# Side-chain changes in a minibinder against the molybdopterin synthase sulfur carrier subunit

Target, the molybdopterin synthase sulfur carrier subunit of an Alphaproteobacteria bacterium: MNIHYFAWMREQIGKSVETESPPAHIDNIDDLLDWLTNLSPAHAEALADRTIIGVAVNKEFVEPGAKLEDGDEVALFPPITGG

Starting minibinder, 94 residues: GIDFTELEKDIERFKKKVAESGSKKEIVSREFFLEDGGYINIYLFPAEKSGKFRLVVIRNNKKGEEIKRTVKEVDANLSVEEIINTIEEIIKNQ

Co-folded model of the target and the binder:
Amino acid sequence: MNIHYFAWMREQIGKSVETESPPAHIDNIDDLLDWLTNLSPAHAEALADRTIIGVAVNKEFVEPGAKLEDGDEVALFPPITGG
Amino acid sequence: GIDFTELEKDIERFKKKVAESGSKKEIVSREFFLEDGGYINIYLFPAEKSGKFRLVVIRNNKKGEEIKRTVKEVDANLSVEEIINTIEEIIKNQ
């Protein structure tokens, strides 16, 4: 799967896109974020506060716990839906 | 200047998908780097109000700090070119 980082997440992680093959039990957004957080100190810092991270899968906003499949495109971005 | 070619393709696909399905979950997201080391984030998605898209354009400095955010609702019937022109005006005025 490809993970796209925007804003501070891209800056802190040092990558705009990252290709990963998480273990098969990583099949939802929350588990993916836990797994990504543990990849490096930079990931941990960038992803520390999930309440300010928006998530899309395959160009669609998703709910917490949304399921993931191989080859999915995940985007992580700043808060944009509130006024 | 900024090369909007890929953003234009994303917006065209977005408009078609929203028109076909009525989905409120679709989102276009792109990031463009500036010569000063800063960057611009562009987000486009269906607004709560029917017939409108919400356009969010965020200018950030090279440290990732948000300098300015412009939020605009645009008519869902605008062409891809008209949406790009709106984005260009926003960037020019930021």

Every structure and outcome described here was computed, not measured.

The site on the target combined nonpolar residues (Phe6, Ala7, Phe61 and Phe77 through Ile80) with charged ones (Arg10, Lys59 and Glu60). In the starting model, binder loop residues Lys25 and Ile27 made backbone hydrogen bonds with target Phe61 and Lys59, while the binder's strands covered the rest of the site. Each mutant was built on, and compared with, the best design up to that point, called the reference.

## Glu26Arg

The Glu26Arg mutation was predicted to boost affinity for the target, and the mutant became the reference. In the binder's loop, Glu26 had rested against target Glu60, putting like charges together, whereas Arg26 lay along target Lys59. In the binder's first helix, Arg13 lost its close approach to target Lys59, and Lys17 lost its salt bridge with target Glu60. Relief of charge repulsion probably outweighed the lost bridge.

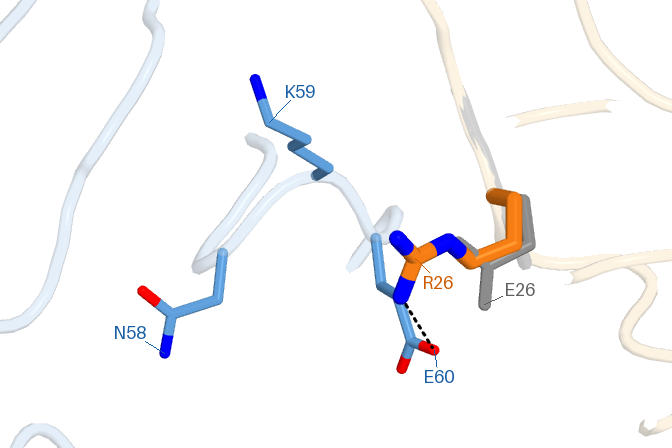
Glu26Arg with target Asn58, Lys59 and Glu60, showing the old side chain in gray, the new one in orange and target residues in blue. Here and below, any dashes link polar atoms that lie close in one sampled model; only those that persist from model to model count as bonds in the text.

## Tyr43Arg

For this binder, Tyr43Arg was predicted to hinder binding severely, and it was dropped. From the second strand, Tyr43 had nestled against target Phe77, Pro78 and Ile80. The mutant could not be placed reliably, so its contacts were unknown. A flexible, charged side chain was presumably a poor substitute for a ring on so nonpolar a surface.

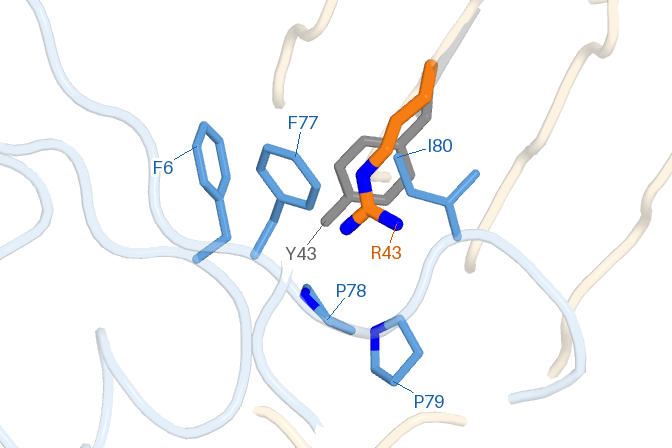
Tyr43Arg with target Phe6, Phe77, Pro78, Pro79 and Ile80.

## Tyr39Trp

With Tyr39Trp, the binder was modelled to hold the target far more loosely, so tyrosine stayed. Both rings at this second-strand position touched target Ala7, Arg10 and Glu11, and the contacts therefore did not explain the loss. The larger indole may have fitted less comfortably, or the tyrosine hydroxyl may have mattered beside these charged residues.

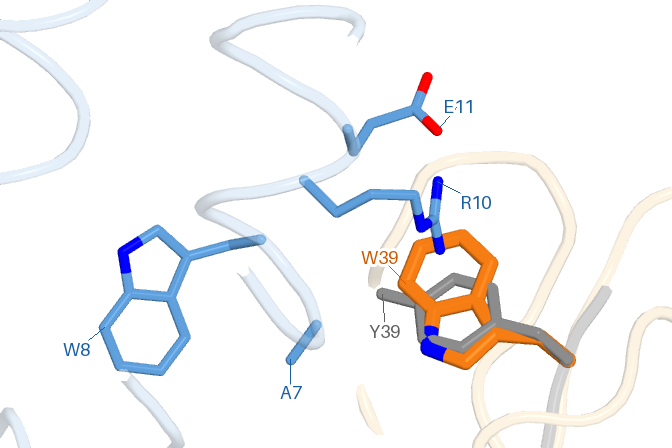
Tyr39Trp with target Ala7, Trp8, Arg10 and Glu11.

## Phe45His

The Phe45His mutation left predicted affinity about where it was and was not adopted. Phe45, on the second strand, had spanned target Phe61, Ile80 and Thr81. Histidine reached only Phe61, while binder Arg54 gained a hydrogen bond to the backbone of target Ile80. Either a flat ring against Phe61 was sufficient, or the new bond made up for the reduced packing.

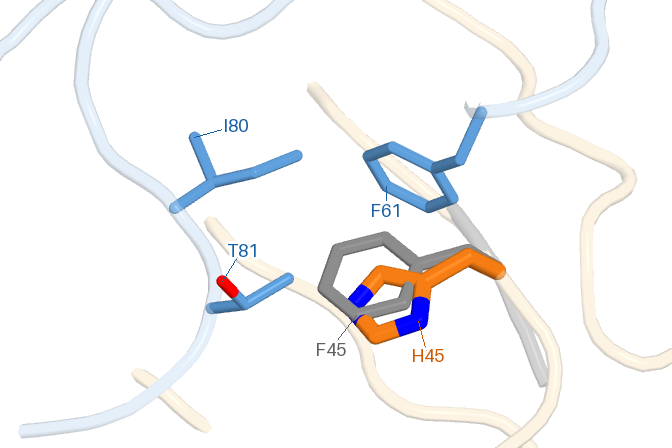
Phe45His with target Phe61, Ile80 and Thr81.

## Phe45Ile

In this binder, Phe45Ile hindered predicted binding and was set aside. Isoleucine still met target Phe61 and Ile80 but no longer reached Thr81. Histidine had also given up Thr81 without a clear penalty, so side-chain shape seemed the likelier cause. A branched aliphatic group apparently could not replace a flat ring, despite being hydrophobic.

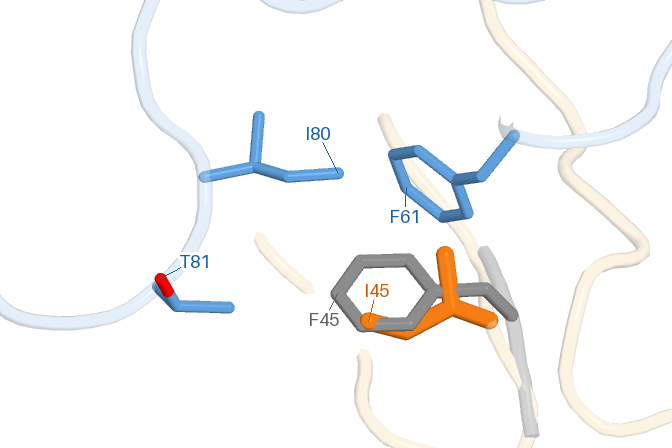
Phe45Ile with target Phe61, Ile80 and Thr81.

## Ser29Ala

With Ser29Ala, the binder was predicted to grip the target more tightly, and the change was carried forward. This first-strand residue sat against target Phe6 both before and after. Burying a hydroxyl without a hydrogen-bond partner is costly, so a plain methyl group probably suited the neighbouring phenyl ring better.

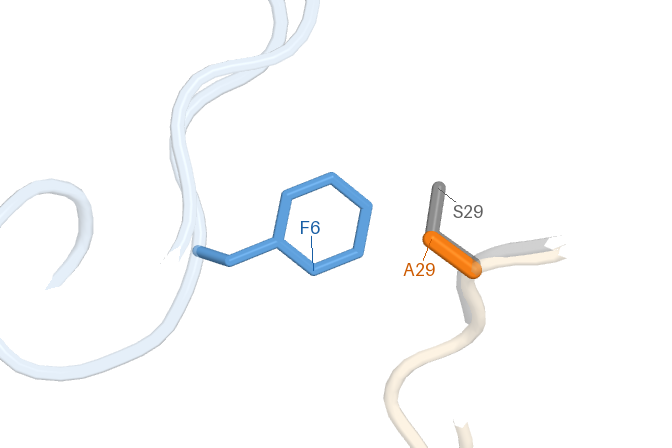
Ser29Ala with target Phe6.

## Arg26Pro+Phe45Pro

The Arg26Pro+Phe45Pro pair severely compromised computed affinity, and neither change was kept. In the loop, Pro26 only grazed target Lys59 and Glu60, where arginine had leaned on Lys59. On the strand, Pro45 retained target Ile80 but lost Phe61 and Thr81. Binder Ile27 traded its packing against target Lys59 and Glu60 for Ala56. Target Lys59 also gained a salt bridge with binder Asp10 and a like-charged neighbour in binder Arg30.

Proline restricts the backbone and lacks an amide hydrogen, so it could have disturbed the loop, the strand or both. The two effects could not be separated.

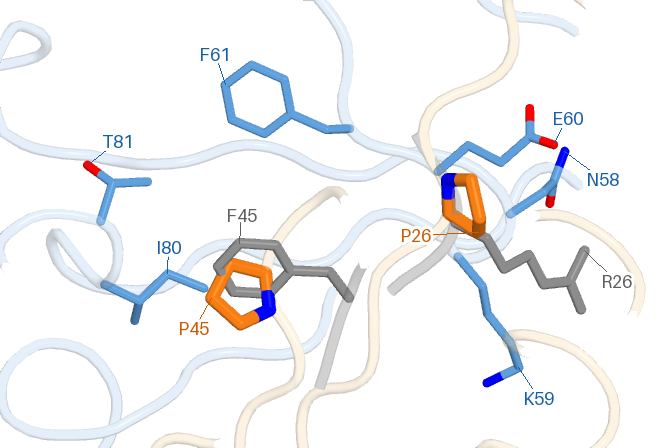
Arg26Pro+Phe45Pro with target Asn58, Lys59, Glu60, Phe61, Ile80 and Thr81.

## Asn41Asp

For this binder, Asn41Asp was predicted to be roughly binding-neutral, and the reference kept asparagine. Both side chains, on the second strand, merely brushed target Phe6 and Ala7, although binder Tyr39 picked up contact with target Arg10 in the mutant. Position 41 seemed too lightly engaged for the added charge to matter.

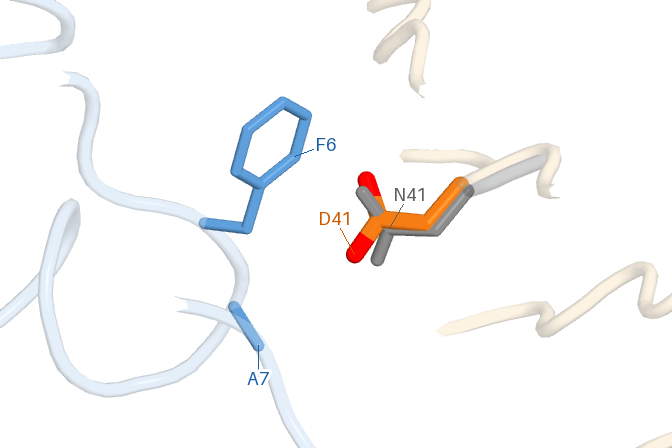
Asn41Asp with target Phe6 and Ala7.

## Asn60Tyr+Lys92Ala

With Asn60Tyr+Lys92Ala, the binder was computed to bind more tightly, and both changes entered the reference. On the binder's third strand, Asn60 had made no lasting contact with the target, but Tyr60 reached target Ala7. Binder Tyr39 also gained packing against target Arg10 and a hydrogen bond to target Glu11. Position 92, in the second helix, had no persistent target contact with either side chain. The contacts made the new tyrosine the more plausible contributor, but neither change was tested alone.

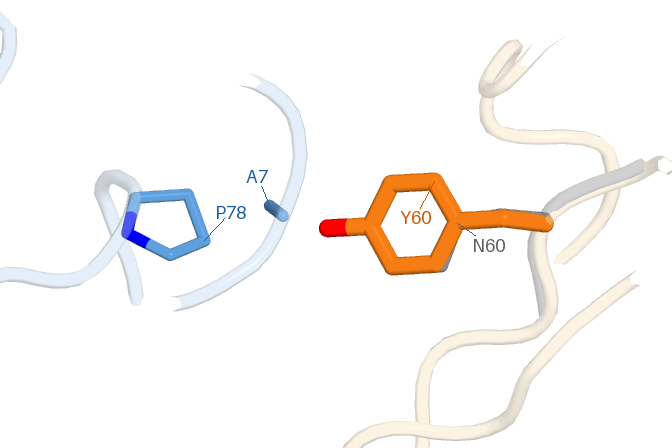
Asn60Tyr with target Ala7 and Pro78.

## Lys24Arg

The Lys24Arg mutation spared predicted affinity without improving it and was not retained. Neither side chain at this loop position engaged the target consistently. The exchange also preserved the positive charge, which probably left the interface with little to respond to.

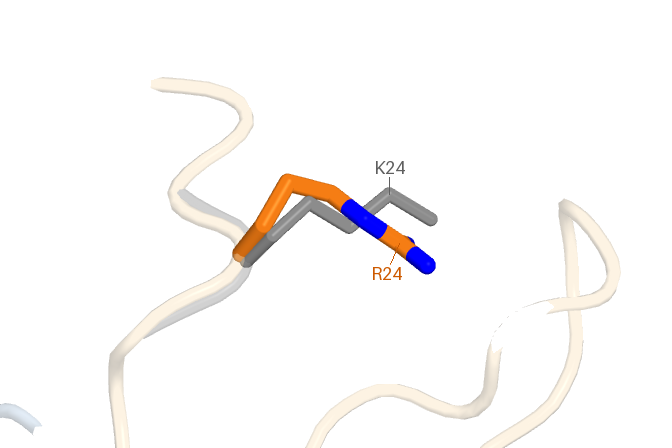
Lys24Arg, with no target residue near enough to be drawn.

## Glu6Asp

In this binder, Glu6Asp was essentially neutral for modelled binding, so glutamate remained. The change shortened an acidic side chain in the binder's first helix. Neither version made a stable contact with the target, in keeping with the flat result.

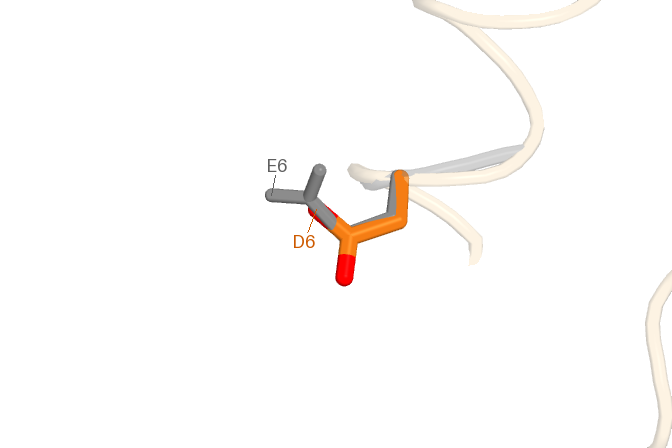
Glu6Asp, with no target residue close enough to show.

## Phe45Tyr

With Phe45Tyr, the binder was expected to hold the target much as the reference did, and phenylalanine stayed. Tyrosine preserved the contacts with target Phe61, Ile80 and Thr81 and added a hydrogen bond to the Ile80 backbone. That bond may only have repaid the cost of taking the hydroxyl out of water. As with histidine, the result suggested that the ring was what mattered here.

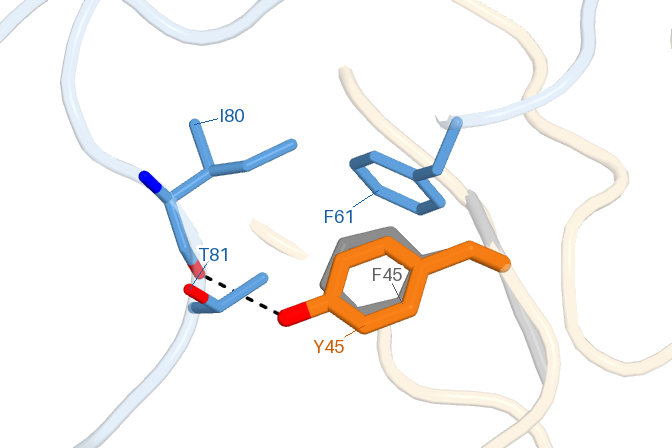
Phe45Tyr with target Phe61, Ile80 and Thr81.

## Ala76Ser

The Ala76Ser mutation made little difference to computed affinity and was not carried forward. This binder loop residue had no regular partner on the target as either alanine or serine, so the added hydroxyl apparently had nothing to offer the interface.

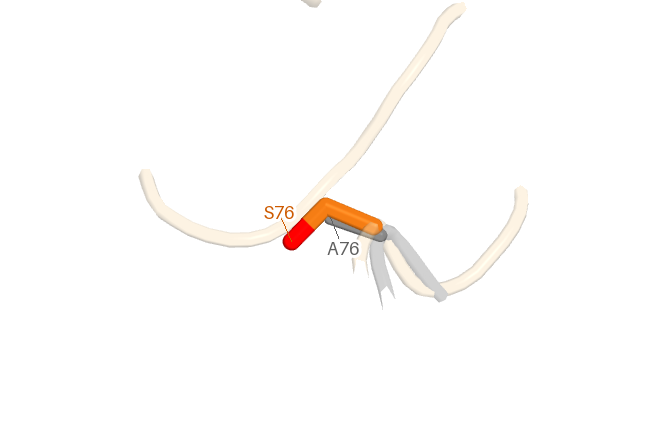
Ala76Ser, with no target residue within drawing range.

## Tyr39Arg

For this binder, Tyr39Arg was predicted to hinder binding, and it was rejected. Tyr39 had covered target Ala7, Arg10 and Glu11 and hydrogen-bonded to Glu11. Arginine formed a salt bridge with Glu11 and a hydrogen bond to target Ser16, but it left Ala7 and brought its positive charge against Arg10.

Its neighbours shifted too. Binder Glu31 lost target Phe6 and its bond to the Ala7 backbone, and binder Phe33 lost target Arg10. New hydrogen bonds joined binder Glu31 to target Ser16 and binder Asn41 to target Arg10, while binder Tyr43 reached target Phe6. These gains apparently did not offset the repulsion and the disturbed packing.

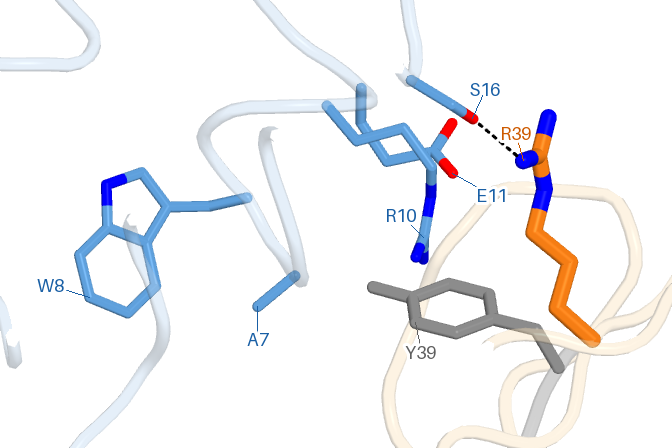
Tyr39Arg with target Ala7, Trp8, Arg10, Glu11 and Ser16.

## Ala29Leu

With Ala29Leu, the binder was modelled to bind more loosely, so alanine was kept. Leucine maintained the contact with target Phe6 and extended to target Phe77, but binder Ile27 lost its own contact with Phe77. The larger side chain seemed to crowd out a useful neighbour. Together with the serine result, this suggested that position 29 needed to be both small and nonpolar.

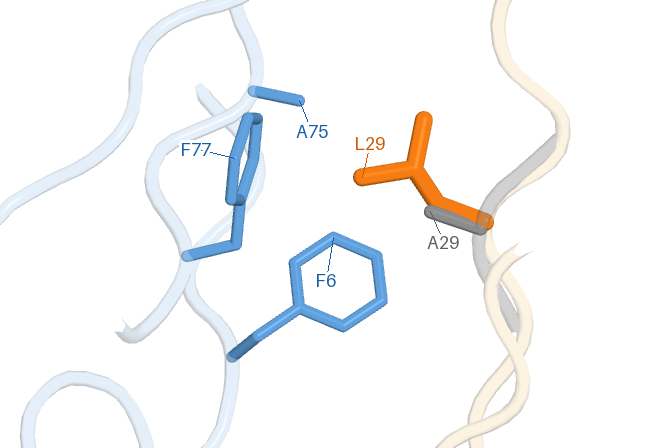
Ala29Leu with target Phe6, Ala75 and Phe77.

## Arg26Leu+Tyr43Ile

The Arg26Leu+Tyr43Ile pair compromised predicted affinity and was discarded. Leu26 lay against target Glu60 instead of Lys59. Ile43 kept target Ile80 but lost the tyrosine's contacts with Phe77 and Pro78. Binder Ile58 came into contact with target Pro78, while binder Tyr39 lost target Arg10 and binder Phe45 lost target Thr81. Thinner coverage of the nonpolar patch was a plausible cause, consistent with Tyr43Arg, though the loop change could also have contributed.

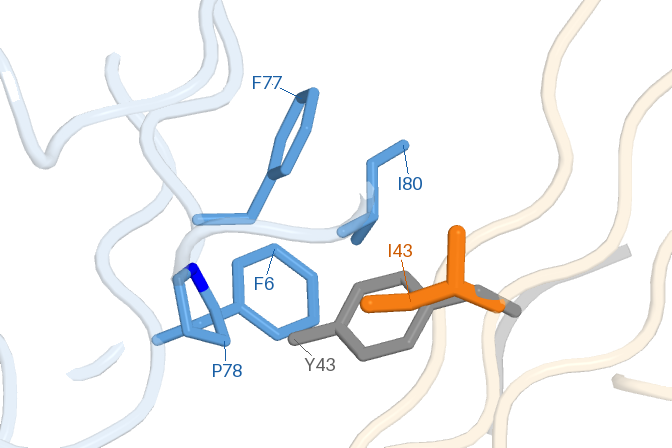
Tyr43Ile with target Phe6, Phe77, Pro78 and Ile80.

## The resulting design

The best design was Glu26Arg+Ser29Ala+Asn60Tyr+Lys92Ala. Its predicted binding was far better than that of the starting design, and its interface was modelled with confidence.

Final sequence: GIDFTELEKDIERFKKKVAESGSKKRIVAREFFLEDGGYINIYLFPAEKSGKFRLVVIRYNKKGEEIKRTVKEVDANLSVEEIINTIEEIIANQ

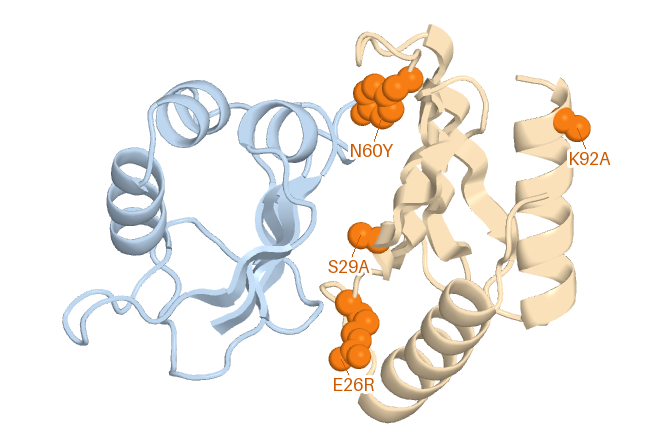
The whole final complex, with the target in pale blue, the binder in pale orange and the side chains that differ from the start as orange spheres.

## What the predictions favored

The predictions favored aromatic rings over the target's nonpolar surface. Binder Tyr43 covered target Phe77, Pro78 and Ile80, and binder position 45 met target Phe61 about equally well with phenylalanine, tyrosine or histidine. Opposite target Phe6, binder position 29 did best with alanine, which left room for binder Ile27 to reach target Phe77.

Near target Ala7, Arg10 and Glu11, tyrosine was preferred at binder position 39. Binder Tyr60 added coverage of Ala7, although its benefit was seen only together with Lys92Ala. Beside target Lys59 and Glu60, arginine was favored over glutamate at binder position 26.

Several contacts appeared in both the starting and final models but were never tested directly. These included the backbone pairing of binder Lys25 and Ile27 with the target, the salt bridge from binder Glu31 and packing from binder Phe33 to target Arg10, and the hydrogen bond from binder Arg69 to the backbone of target Pro79.

On the binder, the predictions argued against glutamate at 26, serine or leucine at 29, tryptophan or arginine at 39, arginine at 43 and isoleucine at 45. Prolines at 26 and 45, and Leu26 with Ile43, were disfavored as pairs. Conservative changes outside the interface made little difference, and extra contacts did not help when they came at the expense of the packing around them.